Engineer: The site on this antibiotic biosynthesis monooxygenase from Tannerellaceae mixes greasy side chains with polar groups and charges of both signs. How does a nanobody satisfy them all?

The target: MTSCNGNAQPAEQTETKEAPAPKKEKKTIVCRAVVKDGQQAAFTEVAHKLVEATRQEPGNVSYNLYQSPFDSTMFIFYEEYKDEAAFNAHANSEHFKAFSSAIPDMLAEELNIEQF

The starting nanobody: EVQLQASGGGLVQAGGSLRLSCAASGRRLSLFIMAWFRQAPGKEREFVTAISLLTDETSYTDSVKGRFTISRDNAKNTVYLEMNSLKPEDTAVYYCATGHNGNLDDAPNESEYNYWGQGTQVTVSS

Predicted structure:
Amino acid sequence: MTSCNGNAQPAEQTETKEAPAPKKEKKTIVCRAVVKDGQQAAFTEVAHKLVEATRQEPGNVSYNLYQSPFDSTMFIFYEEYKDEAAFNAHANSEHFKAFSSAIPDMLAEELNIEQF
Amino acid sequence: EVQLQASGGGLVQAGGSLRLSCAASGRRLSLFIMAWFRQAPGKEREFVTAISLLTDETSYTDSVKGRFTISRDNAKNTVYLEMNSLKPEDTAVYYCATGHNGNLDDAPNESEYNYWGQGTQVTVSS
């Protein structure tokens, strides 16, 4: 059923049997944001739209936003995608563009984005 | 506020190569794309190439495909443009730019870029 394309590893490693070492496909993102004091509600409103739209992406596994109970300016997004292509689709989405364009004046610091 | 410094231009013979650099400094809030544009004397500035800062996906205008390569290093503060097989029509001031929209389908649109470097001159002699 699969496939059109090209996908997989081409090289036939006849001597070393192809290791079945499954490639971890899931892509996990942890994005930490620190917003300017007084901007928490505005940031949350824009982020809520991003969360709702991202969860509709066929490749999104989960997308959650958390706020620190000890410092309300600190937020973390925990994001999971089926694979790198799914994350690339998210990064190229209109809802991500809307979010990324809306938040610069709300941020106190550069976003810290870790990809696993 | 982010500041961009483009460098690496110069005079080169047709068929030669150059490597341009674009160094970013300052506050880089919500920036997801880096691009190169160029402007030849008497012409409109035009898109050359871009790279997504999240995905490392790239886009090129047709006239430079196969000759130019955009890349960035692991520090993520510098983007490069390797230019090979240079032609006299590549003569231009090359500008780097960055913005909040990382979508490469929008990369050719100058209005998507919020910050621009001063440019570096590339001159290709025939």
């Amino acid at each position: 059923m699969t496939s059109c394309n090209g996908n997989a590893q081409p090289a036939e490693q006849t001597e070393t049997k192809e290791a079945p070492a499954p490639k971890k496909e899931k892509k996990t993102i942890v994005c930490r944001a620190v917003v300017k004091d007084g901007q928490q509600a505005a940031f949350t409103e824009v982020a809520h739209k991003l969360v709702e739209a991202t969860r509709q992406e066929p490749g999104n596994v989960s997308y959650n936003l958390y706020q620190s109970p000890f410092d309300s300016t600190m937020f973390i997004f925990y994001e999971e995608y089926k694979d790198e292509a799914a994350f690339n689709a998210h990064a190229n989405s209109e809802h991500f563009k809307a979010f990324s364009s809306a938040i610069p004046d709300m941020l106190a610091e550069e976003l810290n984005i870790e990809q696993f | 506020e982010v500041q961009l410094q483009a460098s690496g231009g110069g005079l080169v013979q047709a068929g030669g190569s150059l490597r341009l650099s674009c160094a970013a400094s300052g506050r880089r809030l919500s920036l997801f794309i880096m691009a190169w544009f160029r402007q030849a004397p008497g012409k409109e500035r035009e898109f050359v190439t871009a790279i997504s800062l999240l995905t490392d996906e790239t886009s090129y205008t047709d006239s430079v495909k196969g000759r130019f390569t955009i890349s960035r290093d692991n520090a993520k503060n510098t983007v490069y443009l390797e230019m090979n097989s240079l032609k006299p029509e590549d003569t231009a001031v090359y500008y780097c730019a960055t913005g909040h929209n990382g979508n490469l389908d929008d990369a050719p649109n100058e209005s998507e870029y919020n910050y621009w470097g001063q440019g570096t001159q590339v001159t290709v002699s025939s």

Analyst: Every structure and outcome here is inferred from computation, with nothing measured. Numbering runs sequentially along each chain, without an antibody scheme. Each variant builds on the current lead, initially the starting nanobody, and is compared with it.

Engineer: Is the E112L variant worth synthesizing for tighter binding?

Analyst: No, it is predicted to bind far worse. Binder E112, in CDR3, forms a salt bridge with target K97. Leucine has no charge to offer the lysine, and the variant has no reliable docking position, suggesting that this pairing helps anchor the loop.

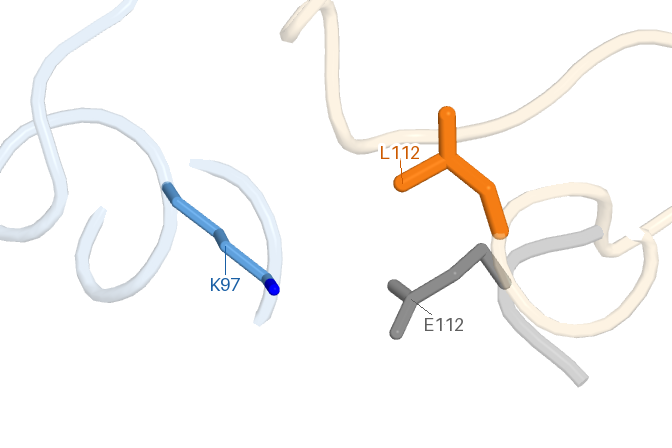
E112L beside target K97, with the old side chain gray, the new one orange and the target blue. Each close-up shows one of several predicted models, with close polar atoms joined by dashes; the text goes by what most predictions agree on, which may be fewer bonds.

Engineer: How does F32E/L54I affect recognition of the target?

Analyst: Predicted recognition suffers badly. Binder F32 in CDR1 rests against target F96, S100 and I113. Binder L54 in CDR2 covers target F87, A91, F96 and I113. The variant cannot be placed with confidence. Burying a carboxylate in that greasy patch is probably costly, though isoleucine's different branching could contribute.

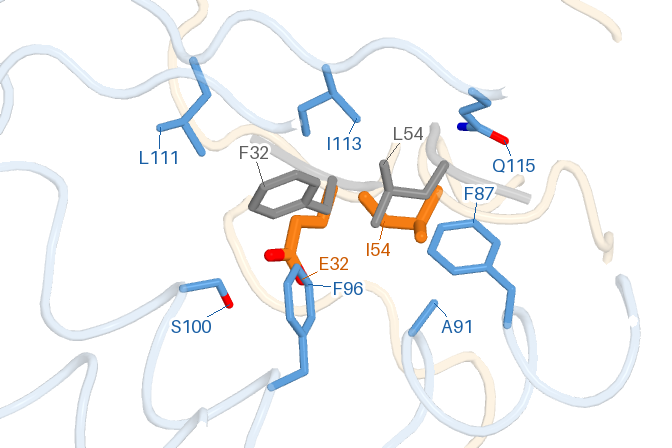
F32E/L54I overlaid on the earlier pose, near target F87, F96 and I113.

Engineer: Stronger or weaker for F32I/T55H?

Analyst: Much weaker, by prediction, with no dependable pose. The binder gives up its aromatic ring against target F96 and I113, while a bulkier histidine replaces the CDR2 threonine touching target N88. Either could spoil the fit.

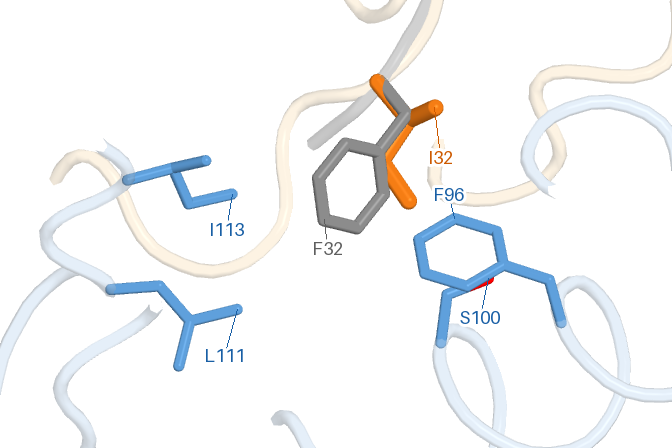
F32I overlaid on the earlier pose, near target F96, S100, L111 and I113.

Engineer: Tell me what R28Y/T55I/G102E does to affinity.

Analyst: It sharply lowers predicted affinity and leaves the docking uncertain. Tyrosine cannot reproduce the salt bridge from CDR1's R28 to target E110, and isoleucine removes a hydroxyl beside target N88. Glutamate adds bulk and charge where CDR3's G102 grazes target N92. Their effects cannot be separated.

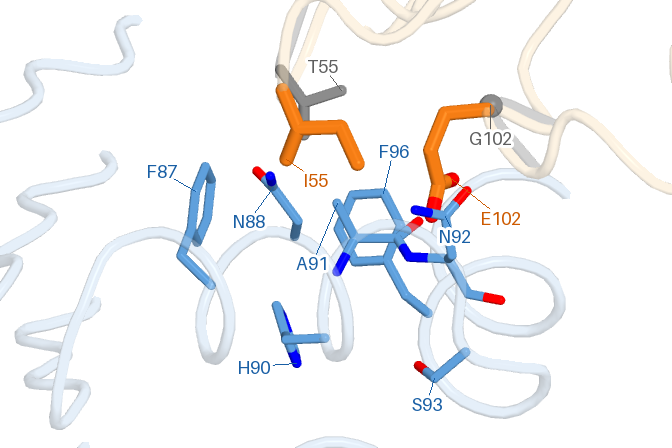
T55I and G102E overlaid on the earlier pose, near target N88, A91 and N92.

Engineer: Would N101Y be worth making?

Analyst: No, it is expected to bind worse. In CDR3, tyrosine keeps the asparagine's contact with target K97 and adds hydrogen bonds to the target backbone at N92 and S93. However, binder D106 loses its salt bridge to K97, which may outweigh those gains.

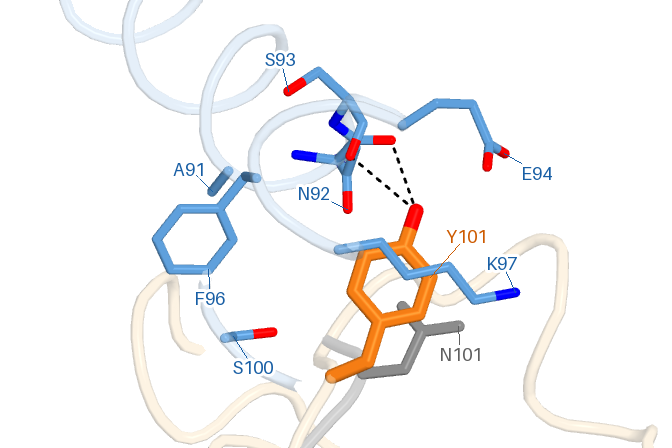
N101Y with target N92, S93 and K97.

Engineer: Help me understand what D106Q does to recognition.

Analyst: Modelled recognition suffers. Binder D106, in CDR3, pairs with target K97 but also sits near the negative target E94. Glutamine relieves that repulsion, yet offers K97 only a hydrogen bond, and the binder shifts. The salt bridge seems worth the unfavorable neighbor.

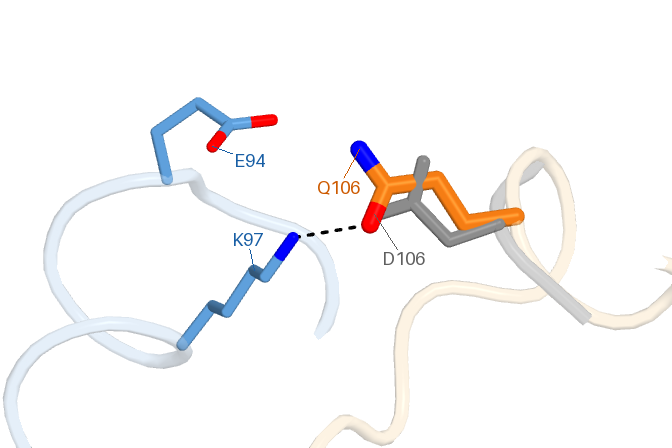
D106Q with target E94 and K97.

Engineer: Which word fits L29P/N103S, stronger or weaker?

Analyst: Neither; predicted binding is about equal, so the starting design remains the current lead. CDR1's L29 lies against target L107, E109 and E110, whereas proline only brushes target P104 and E110. In CDR3, serine loses the asparagine's hydrogen bond to the backbone of target N92. The contacts don't explain why these losses cost so little.

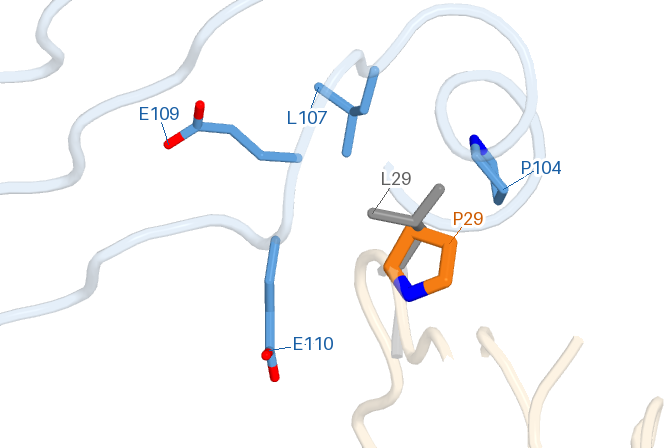
L29P with target P104, L107, E109 and E110.

Engineer: What does N101A do to affinity?

Analyst: It raises predicted affinity, and this variant becomes the current lead. Alanine touches target K97 as asparagine does, but the binder repositions and its F32 now also reaches target L111. A small side chain here may let the interface settle more snugly, which would also fit tyrosine's poorer result.

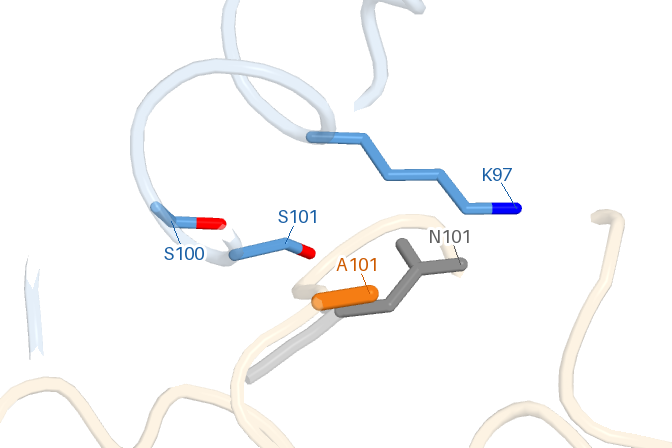
N101A with target K97, S100 and S101.

Engineer: Should I synthesize R28T/E112V if I want tighter binding?

Analyst: No, the prediction is far worse. The salt bridges from binder R28 to target E110 and from binder E112 to target K97 both disappear, and neither replacement keeps a lasting contact. In the shifted pose, binder K76 pairs with E110, apparently without making up the loss.

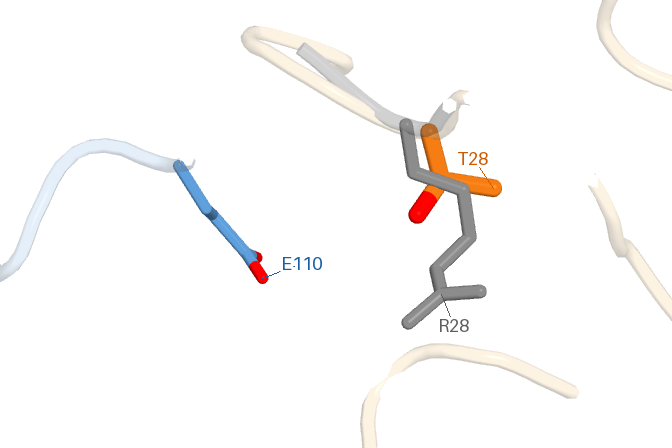
R28T with target E110.

Engineer: How well does F32R/G102S recognize the target?

Analyst: Far less well in the prediction, which finds no convincing arrangement. Arginine brings a charge where binder F32 meets target F96, S100, L111 and I113, so the patch may dislike either sign. Serine could also restrict the glycine-containing loop near target A91 and N92.

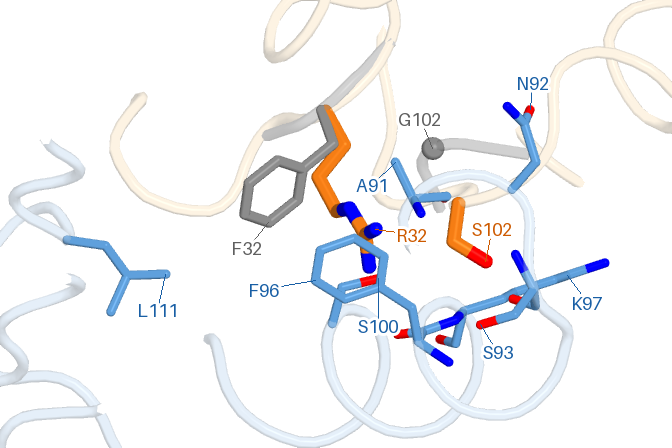
F32R/G102S overlaid on the earlier pose, near target N92, F96, S100 and L111.

Engineer: Is L29I/F32W stronger or weaker?

Analyst: Weaker, as modelled. Isoleucine keeps leucine's partners and adds target P104. Tryptophan retains the hydrophobic contacts of phenylalanine and hydrogen-bonds to target S100. The binder shifts, gaining hydrogen bonds through R27 and S30, while S30 leaves target P104. These contacts offer no clear reason for the decline.

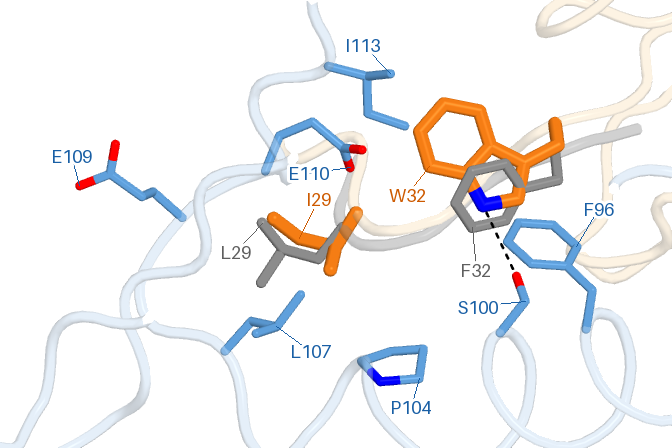
L29I/F32W with target F96, S100, P104, L107 and I113.

Engineer: What happens to affinity with L29Y/N103P/L104R?

Analyst: Computed affinity rises, and all three mutations join N101A in the current lead. Tyrosine keeps leucine's partners, extends over target P104 and A108, and hydrogen-bonds to the A108 backbone. A broad ring with a polar tip plausibly suits this stretch of the target.

In CDR3, proline trades asparagine's hydrogen bond with target N92 for contact with target E94. Binder R104 only skims N92, where leucine has a backbone hydrogen bond. The pose also moves, so no single mutation can take the credit.

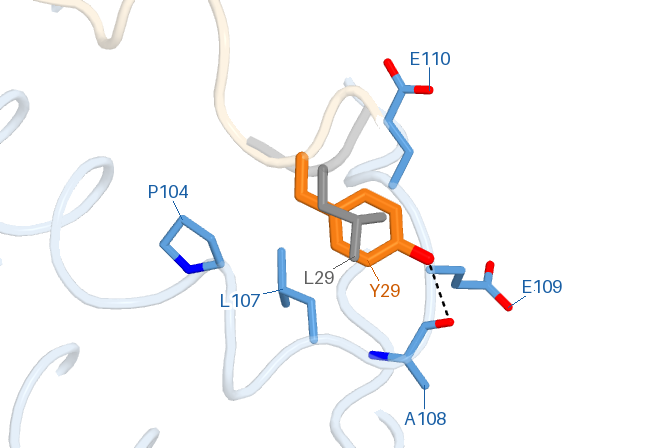
L29Y with target P104, L107, A108, E109 and E110.

Engineer: Is S52N/G102M a candidate for synthesis?

Analyst: No, it is expected to bind far worse. CDR2's S52 has no persistent target contact, and binder G102 only lightly meets target A91, N92 and K97. Both replacements add bulk and might disturb the loops, but without a trustworthy pose the cause is unclear.

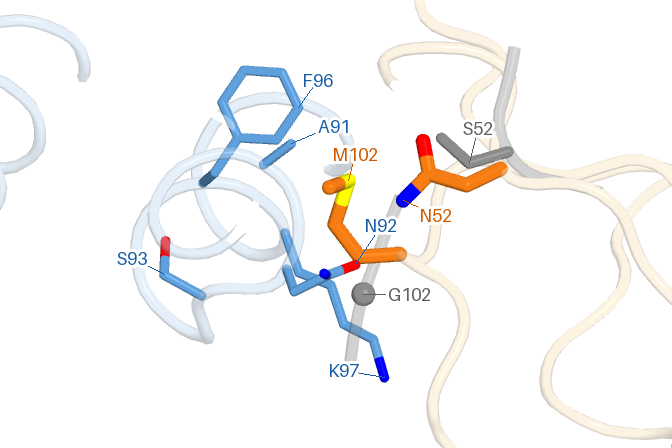
S52N/G102M overlaid on the earlier pose, near target A91, N92, F96 and K97.

Engineer: I wonder how L54V/G102A changes recognition.

Analyst: Predicted recognition suffers. Binder L54 now touches target A91 and F96, with a backbone hydrogen bond to target Q115. The shorter valine meets target F87 and F96 but loses that bond, while binder A102 hardly reaches target N92. Leucine may fit better, though alanine could share the blame.

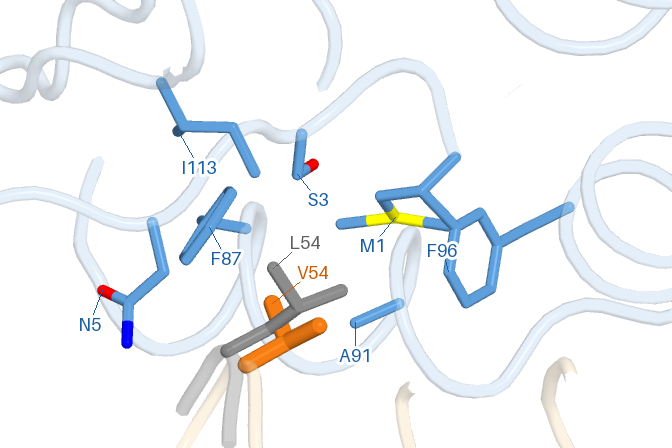
L54V with target F87, A91, F96 and I113.

Engineer: Pick the word for G102M/P108D: stronger or weaker?

Analyst: Stronger, by prediction, and both mutations are kept. Methionine lies against target K97, which glycine only grazes, and its flexible nonpolar chain may suit the lysine's hydrocarbon stem. Binder A101 also gains a backbone hydrogen bond to target S100. CDR3 position 108 makes no stable contact before or after, but could influence loop shape or charge. G102M fares far worse alongside S52N, so its company evidently matters.

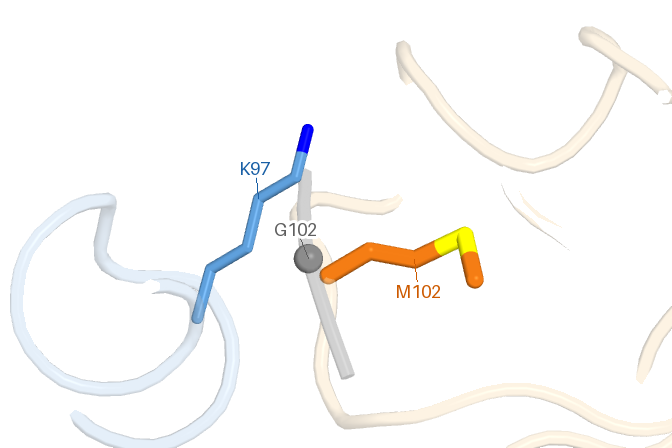
G102M with target K97.

Engineer: Which design comes out best overall?

Analyst: The one carrying L29Y/N101A/G102M/N103P/L104R/P108D. Its interface is confidently modelled, and it is predicted to bind far better than the start.

Its sequence: EVQLQASGGGLVQAGGSLRLSCAASGRRYSLFIMAWFRQAPGKEREFVTAISLLTDETSYTDSVKGRFTISRDNAKNTVYLEMNSLKPEDTAVYYCATGHAMPRDDADNESEYNYWGQGTQVTVSS

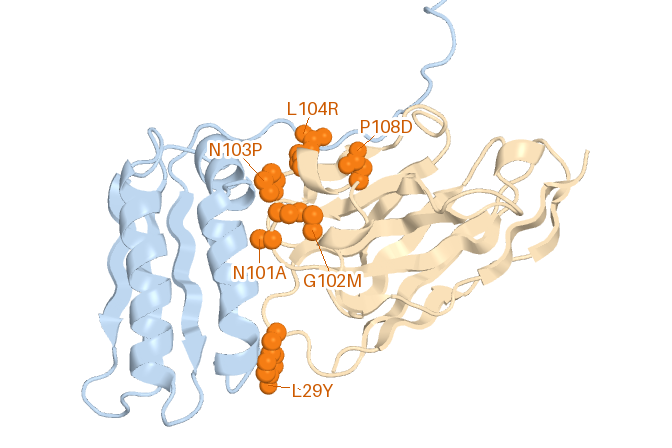
The whole final complex, with the target pale blue, the binder pale orange and side chains that differ from the start as orange spheres.

Engineer: So what does this target want from a binder?

Analyst: The predictions favor a hydrophobic center flanked by matched charges. Binder F32 and L54 cover the patch around target F96. Acidic binder residues at 106 and 112 pair with target K97, and replacing either alone with a neutral residue hurts. Binder R28 supplies a positive partner for target E110, though its contribution is never isolated.

They also favor a small alanine at binder position 101. Tyrosine at 29, along the target loop, and methionine at 102, against the target lysine, are supported only in combination with their accompanying mutations.

They argue against removing the salt bridges or putting a bulky aromatic at binder 101. More tentatively, since those mutations come in pairs, they disfavor charge or a change of size at 32 and beta-branched residues at 54. Extra hydrogen bonds alone are no reason to expect tighter binding.